# Antibody mutations against a Cro-like protein

The site on this Cro-like protein posed a problem of polar chemistry. Acidic and basic side chains lay close together, beside small hydrophobic residues and exposed backbone groups. An antibody Fv had to accommodate both charges and replace the hydrogen bonds that these groups would otherwise make with water. Every complex described here was modelled, and every binding outcome is a prediction drawn from those models.

Target sequence: MTFNVNRLKAERIAANMTQEEVAERLGKKRTWYAKKESGITNVGVDDLAAIASVLNVTDVSIFFTKNVPETQHLYKKE

Starting Fv: VH: QVQLVQSGAEVKKPGASVKVSCKASGYIPPNFVIHWVRQAPGQGLEWMGYIFVELGIAKYNEKFKGKATMTSDTSASTAYMELSSLRSDDTAVYYCAREEPKSRALAYWGQGTTVTVSS VL: DIVMTQSPSTLSASVGDRVTITCKASQSIDTRLAWYQQKPGKAPKLLISDASSLQSGVPSRFSGSGSGTEFTLTISSLQPDDFATYFCQQHYGTPWTFGQGTKLEIK

This is the structural model for those sequences.
Amino acid sequence: MTFNVNRLKAERIAANMTQEEVAERLGKKRTWYAKKESGITNVGVDDLAAIASVLNVTDVSIFFTKNVPETQHLYKKE
Amino acid sequence: QVQLVQSGAEVKKPGASVKVSCKASGYIPPNFVIHWVRQAPGQGLEWMGYIFVELGIAKYNEKFKGKATMTSDTSASTAYMELSSLRSDDTAVYYCAREEPKSRALAYWGQGTTVTVSS
Amino acid sequence: DIVMTQSPSTLSASVGDRVTITCKASQSIDTRLAWYQQKPGKAPKLLISDASSLQSGVPSRFSGSGSGTEFTLTISSLQPDDFATYFCQQHYGTPWTFGQGTKLEIK
């Protein structure tokens, strides 16, 4: 499972919030949040919980996708 | 379907402090943000700041830094605002209001708490 | 700070009139503007969000328009219940700011 930064961005836009507004709610600078959304820094568990609350997301699993390596389609993992 | 109920009116002397409460009932969204707005007698509305209740993180209007302190009790769905070193020009009605998640507008307001500062 | 300037400060009108209240922002706020109605002794009531979106339960005679720096609230046919003070409010940037208010008086 990998964290999907594009889903994070989509949820922020759907919440009608700028990166600065999200950061402000968390007591952080806009650049801190921008780095999370661009994938430059990792989103830790506590950060994810706080960001999800700001974006009014109750199911954080929406931010994760299964890893499907290119070769996985040629044979099944068990 | 949020209802905001504020604490009752207060009469204070200059130099005292006051703590106003704002309790929410009904549906509470994960993005639970309470704004504080004041209205001096016969005057308009003035935004004081907000608090993100779950985390207790506040954003203040610079004008009220040092005057106002916003706190919360997440388990009680309650926001608080304390005003310190009261002066006569702090006499006002103080409202709490909830920010709506998407519209960002203030759709639900408390009834207001009148704080009167008199010598 | 984003300054919100309302005009007029006081407006006298008769029942049935079309009434327009203007709100100007000191910089572009896109459509991040709300309109509130306040009656004496009562908390403000949200009428319009996002410049033009009518709040549920608000009569359809109320409408809002505008974007950028200039916004209007229109009451298409004034009713006795519309006697109140009206405030615009921006949420584009902190500090959030209100207009100074427009007192609507019925002749």

Numbering runs sequentially along each chain, not by an antibody convention. Binder residues are labelled heavy or light. Each mutant was made from the best design so far, called the template, and compared with it.

## Heavy P30L/F52V/R104D

Heavy P30, in CDR-H1, rested against target N56 and T58, and heavy F52, in CDR-H2, against target R25, S53 and V54. Heavy R104, in CDR-H3, formed a salt bridge with target E21 while lying near the like charge of target R25.

Computed binding went down sharply, and the template was kept. The mutant could not be placed reliably on the target. Aspartate may have repelled target E21, but the three mutations could not be judged separately.

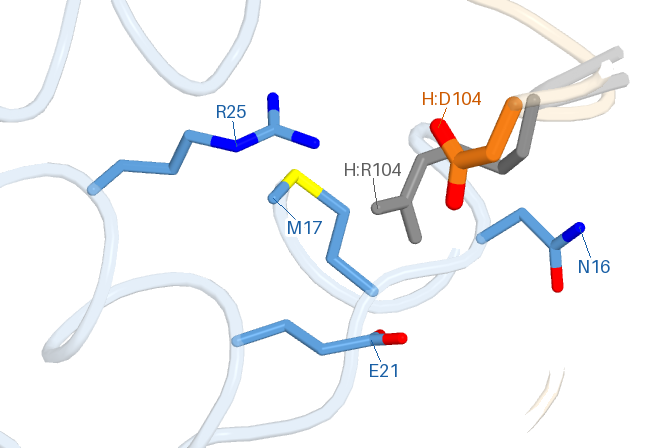
Heavy R104D is overlaid on the template's pose, with the old side chain gray, the new one orange, and target N16, M17, E21 and R25 blue. The close-ups each come from a single predicted structure, whose polar contacts are dashed; the discussion ignores those that don't recur across predictions.

## Heavy R104Q

Here heavy R104, the partner of target E21, alone became a neutral glutamine.

The mutation was predicted to be severely damaging, and no dependable complex emerged. Whatever arginine contributed, probably including its salt bridge, seemed to outweigh any repulsion from target R25.

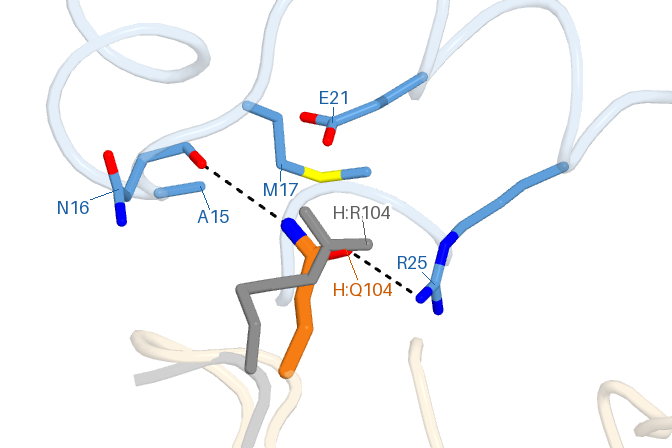
Heavy R104Q is shown beside target A15, N16, M17, E21 and R25.

## Heavy P29Q/V33D/F52Y

Heavy P29 only grazed target N56. Heavy V33 lay against target R25, and heavy F52 covered target R25, S53 and V54.

This mutant scored far below the template. Its binding geometry was uncertain, so contacts offered no explanation. Burying a charge in place of valine could have been costly, even near an arginine.

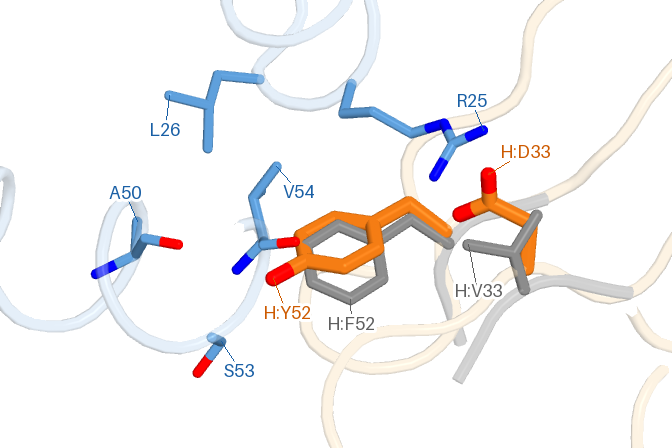
Heavy F52Y and V33D are superimposed on the template's pose near target R25, S53 and V54.

## Light H91N

Light H91, in CDR-L3, made only marginal contact with target E21.

With asparagine there, the modelled interaction got much weaker, and no trustworthy pose was found. So faint an original contact did not explain the loss.

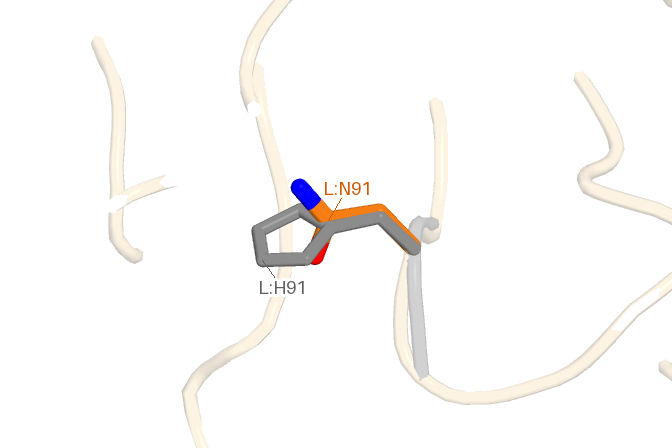
Light H91N is laid onto the template's pose, with no target residue close enough to draw.

## Heavy F52R

Arginine replaced the ring of heavy F52, which had leaned on target R25, S53 and V54.

Computed binding went up, and this mutant became the template. Heavy R52 still lay along target R25, but also hydrogen-bonded to its backbone and to target S53. Elsewhere, the heavy P30 backbone gained a hydrogen bond to target S53, as did light D50 to target N16. Heavy E54 lost its bond to target S53, and CDR-H1 lost some packing. A hydrogen-bond donor plausibly suited this polar patch better than a bare ring.

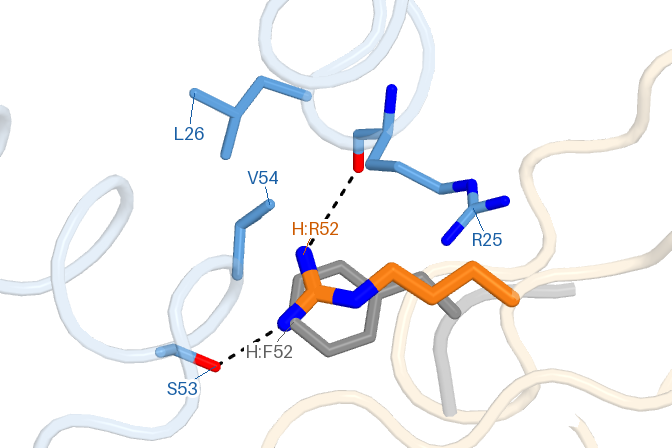
Heavy F52R is shown with target R25, L26, S53 and V54.

## Light H91N with heavy R52

In the new template, light H91 brushed target N16 and E21.

Replacing it with asparagine was now predicted to be tolerated, leaving computed binding about level, and the template stayed. Light N91 just reached target E21. The mutation's effect evidently depended on its background, although the contacts did not show why.

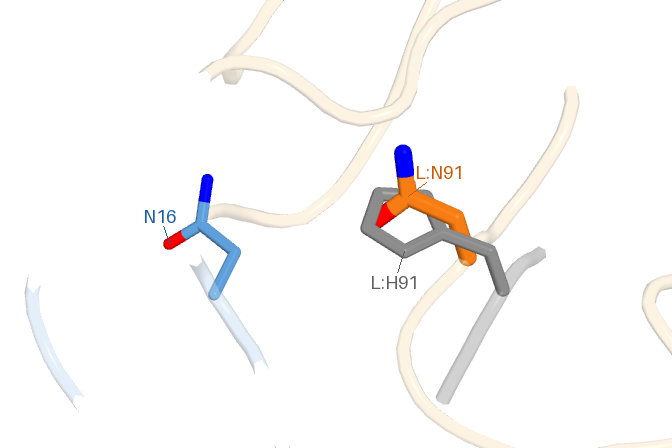
Light H91N appears beside target N16.

## Heavy R52N/S103T and light H91N

Heavy R52 bonded to target S53 and the backbone of target R25. Heavy S103 skimmed target N16, and light H91 skimmed target N16 and E21.

The combination scored above the template, and all three mutations were carried forward. Heavy N52 kept the hydrogen bond to target S53, heavy T103 had no persistent contact, and light N91 stayed peripheral. Heavy L55 gained packing against target A50, and CDR-H1 regained it against target N56 and T58. However, heavy V33 no longer packed against target R25, and heavy R104 lost its salt bridge. The shorter asparagine may have let the loops settle differently, but no single mutation could be credited.

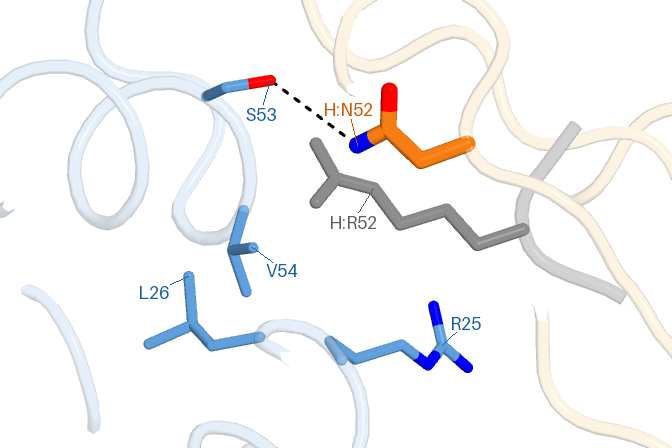
Heavy R52N is drawn among target R25, L26, S53 and V54.

## Heavy N31D/L55D and light T94E

Heavy N31 hydrogen-bonded with target V54 and N56, heavy L55 sat against target A50 and S53, and light T94 bonded to target E24.

The three acidic replacements were predicted to impair binding greatly, and the complex was poorly defined. Likely burdens included repulsion from target E24 and a charge where leucine had supplied hydrophobic contact.

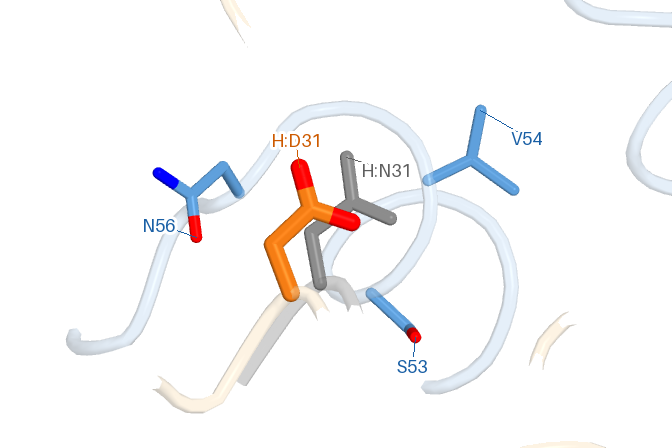
Heavy N31D is overlaid on the template's pose beside target S53, V54 and N56.

## Heavy P30K/N52H/I57E

Heavy P30 touched target T58, heavy N52 bonded to target S53, and heavy I57 rested on target L26.

Computed binding fell steeply, with no reliable arrangement to inspect. Glutamate was probably a poor neighbour for leucine, though losing the rigid proline or the asparagine could also have mattered.

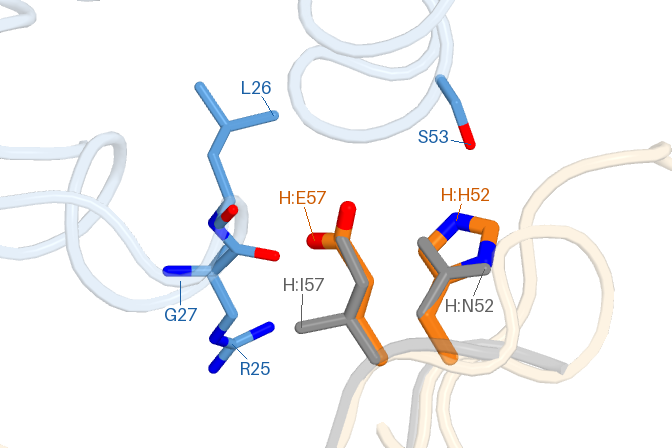
Heavy I57E and N52H are placed on the template's pose near target R25, L26, G27 and S53.

## Heavy E54Y

In this template, heavy E54 in CDR-H2 hydrogen-bonded to target S53.

The modelled interaction got stronger with tyrosine, making this mutant the template. Heavy Y54 packed against the same serine instead of bonding to it. An uncharged ring may have been cheaper to withdraw from water than a carboxylate with no salt bridge to the target.

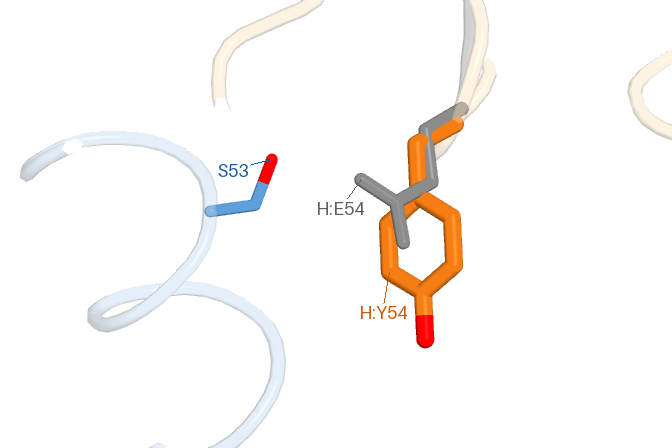
Heavy E54Y is shown next to target S53.

## Heavy Y50L/N52P/I57F

Heavy Y50 both lay against and hydrogen-bonded to target R25. Heavy N52 bonded to target S53, and heavy I57 contacted target L26.

Together these mutations were predicted to be highly damaging, and the new contacts could not be established. Leucine and proline lack hydrogen-bonding side chains, and proline might also have distorted CDR-H2.

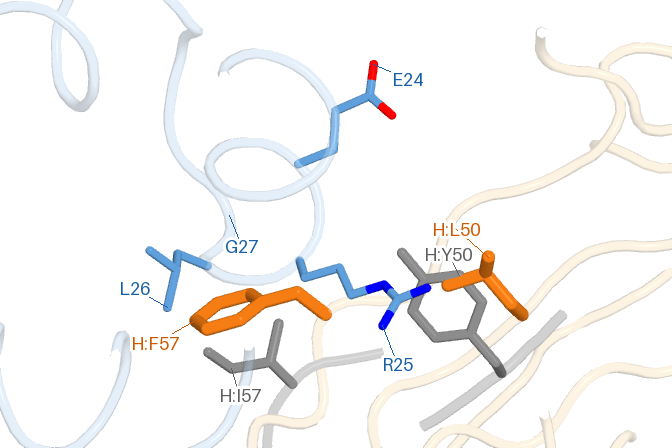
Heavy I57F and Y50L appear with target E24, R25, L26 and G27.

## Heavy Y54F

This mutation removed the hydroxyl from heavy Y54, which lay against target S53.

Computed binding was essentially unchanged, and tyrosine was retained. Heavy F54 made only glancing contact with the serine. Neither the hydroxyl nor close packing therefore seemed essential, which fitted the idea that replacing glutamate's charge had been what mattered.

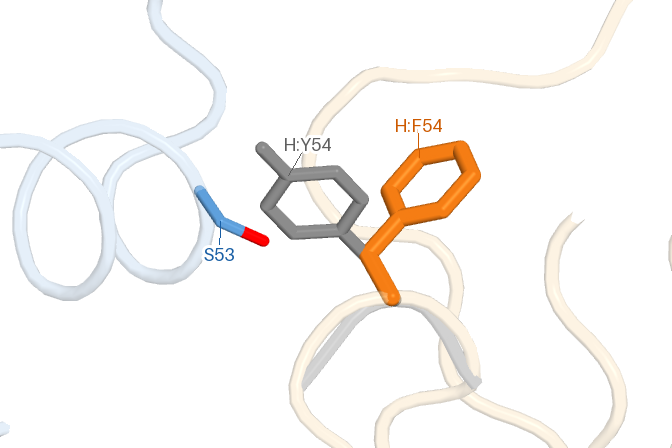
Heavy Y54F is drawn beside target S53.

## Heavy N31D

Heavy N31 packed against target V54 and N56, while its backbone bonded to target S53 and N56.

The mutant scored below the template. Heavy D31 kept those backbone bonds and gained a salt bridge with target R25. However, heavy Y50 lost its hydrogen bond to that arginine, heavy N52 lost its bond to target S53, and heavy P30 came away from target V57. The new ion pair apparently did not repay the disruption around it.

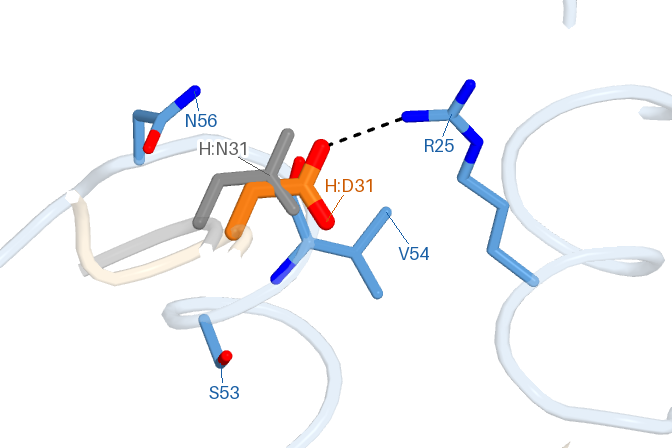
Heavy N31D is shown with target R25, S53, V54 and N56.

## Heavy I57W/K59Y and light R32S

Heavy I57 touched target L26, and heavy K59 formed a salt bridge with target E24. Light R32, in CDR-L1, paired with target E21 and bonded to the backbone of target N16.

The modelled interaction became far weaker, leaving no credible pose. Removing positive partners from both glutamates was a likely cause, though tryptophan's bulk may have contributed.

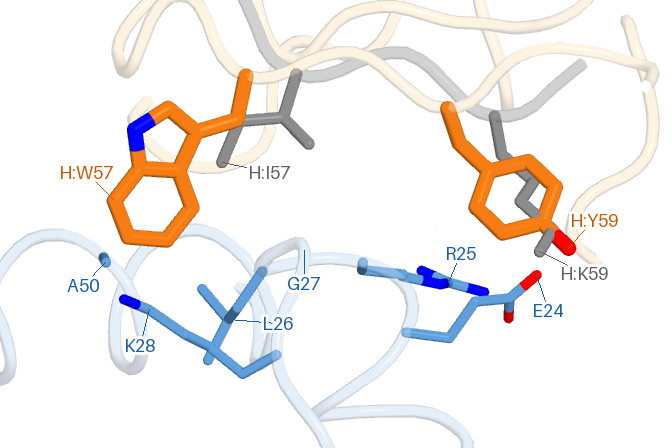
Heavy I57W and K59Y appear near target E24, R25, L26 and K28.

## Heavy R104Q with heavy N52 and Y54

In this template, heavy R104 hydrogen-bonded to the backbone of target A15 and N16.

Glutamine was predicted to impair binding and was not adopted. It only skirted target A15, N16, M17 and R25, while packing was lost between heavy N31 and target V54 and between light T94 and target E24. Arginine thus seemed useful even without its salt bridge, perhaps for its reach and hydrogen-bond donors.

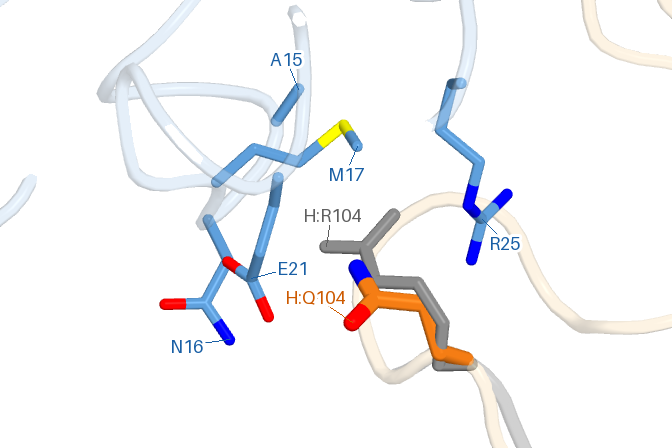
Heavy R104Q is drawn among target A15, N16, M17, E21 and R25.

## The resulting design and the target's preferences

The best design carried heavy F52N/E54Y/S103T and light H91N. Its predicted binding was far stronger than that of the starting Fv, and its interface was modelled with confidence.

Final Fv: VH: QVQLVQSGAEVKKPGASVKVSCKASGYIPPNFVIHWVRQAPGQGLEWMGYINVYLGIAKYNEKFKGKATMTSDTSASTAYMELSSLRSDDTAVYYCAREEPKTRALAYWGQGTTVTVSS VL: DIVMTQSPSTLSASVGDRVTITCKASQSIDTRLAWYQQKPGKAPKLLISDASSLQSGVPSRFSGSGSGTEFTLTISSLQPDDFATYFCQQNYGTPWTFGQGTKLEIK

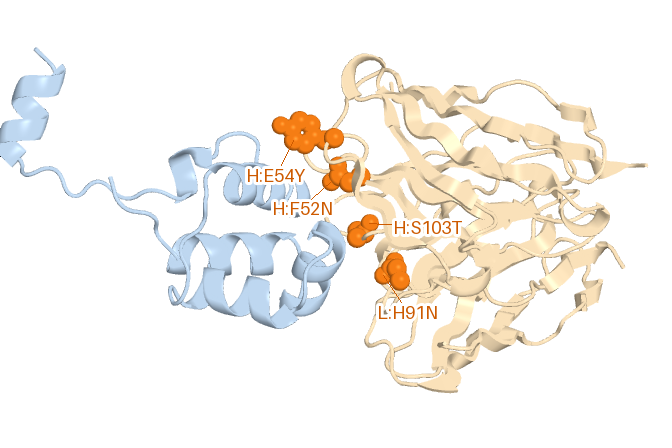
The whole final complex shows the target in pale blue and the binder in pale orange, with side chains that differ from the start as orange spheres.

The predictions favored complementary charges along the target's charged helix: light R32 for target E21, heavy K59 for target E24, and heavy E99 for target R25, supported by hydrogen bonds from light T94 and heavy Y50. They also favored a long donor, heavy R104, reaching the backbone of target A15 and N16.

Around target S53, the preferred side chains were a hydrogen-bonding one at heavy position 52 and an uncharged aromatic at heavy position 54. Aliphatic heavy L55 and I57 covered target A50 and L26, while heavy P30 and a neutral heavy N31 held the stretch from target S53 to T58.

The models argued against removing heavy R104 or placing an acid at heavy position 31. Less directly, since those mutations came in groups, they disfavored acids at hydrophobic contacts or facing the target's glutamates, and stripping those glutamates of their positive partners.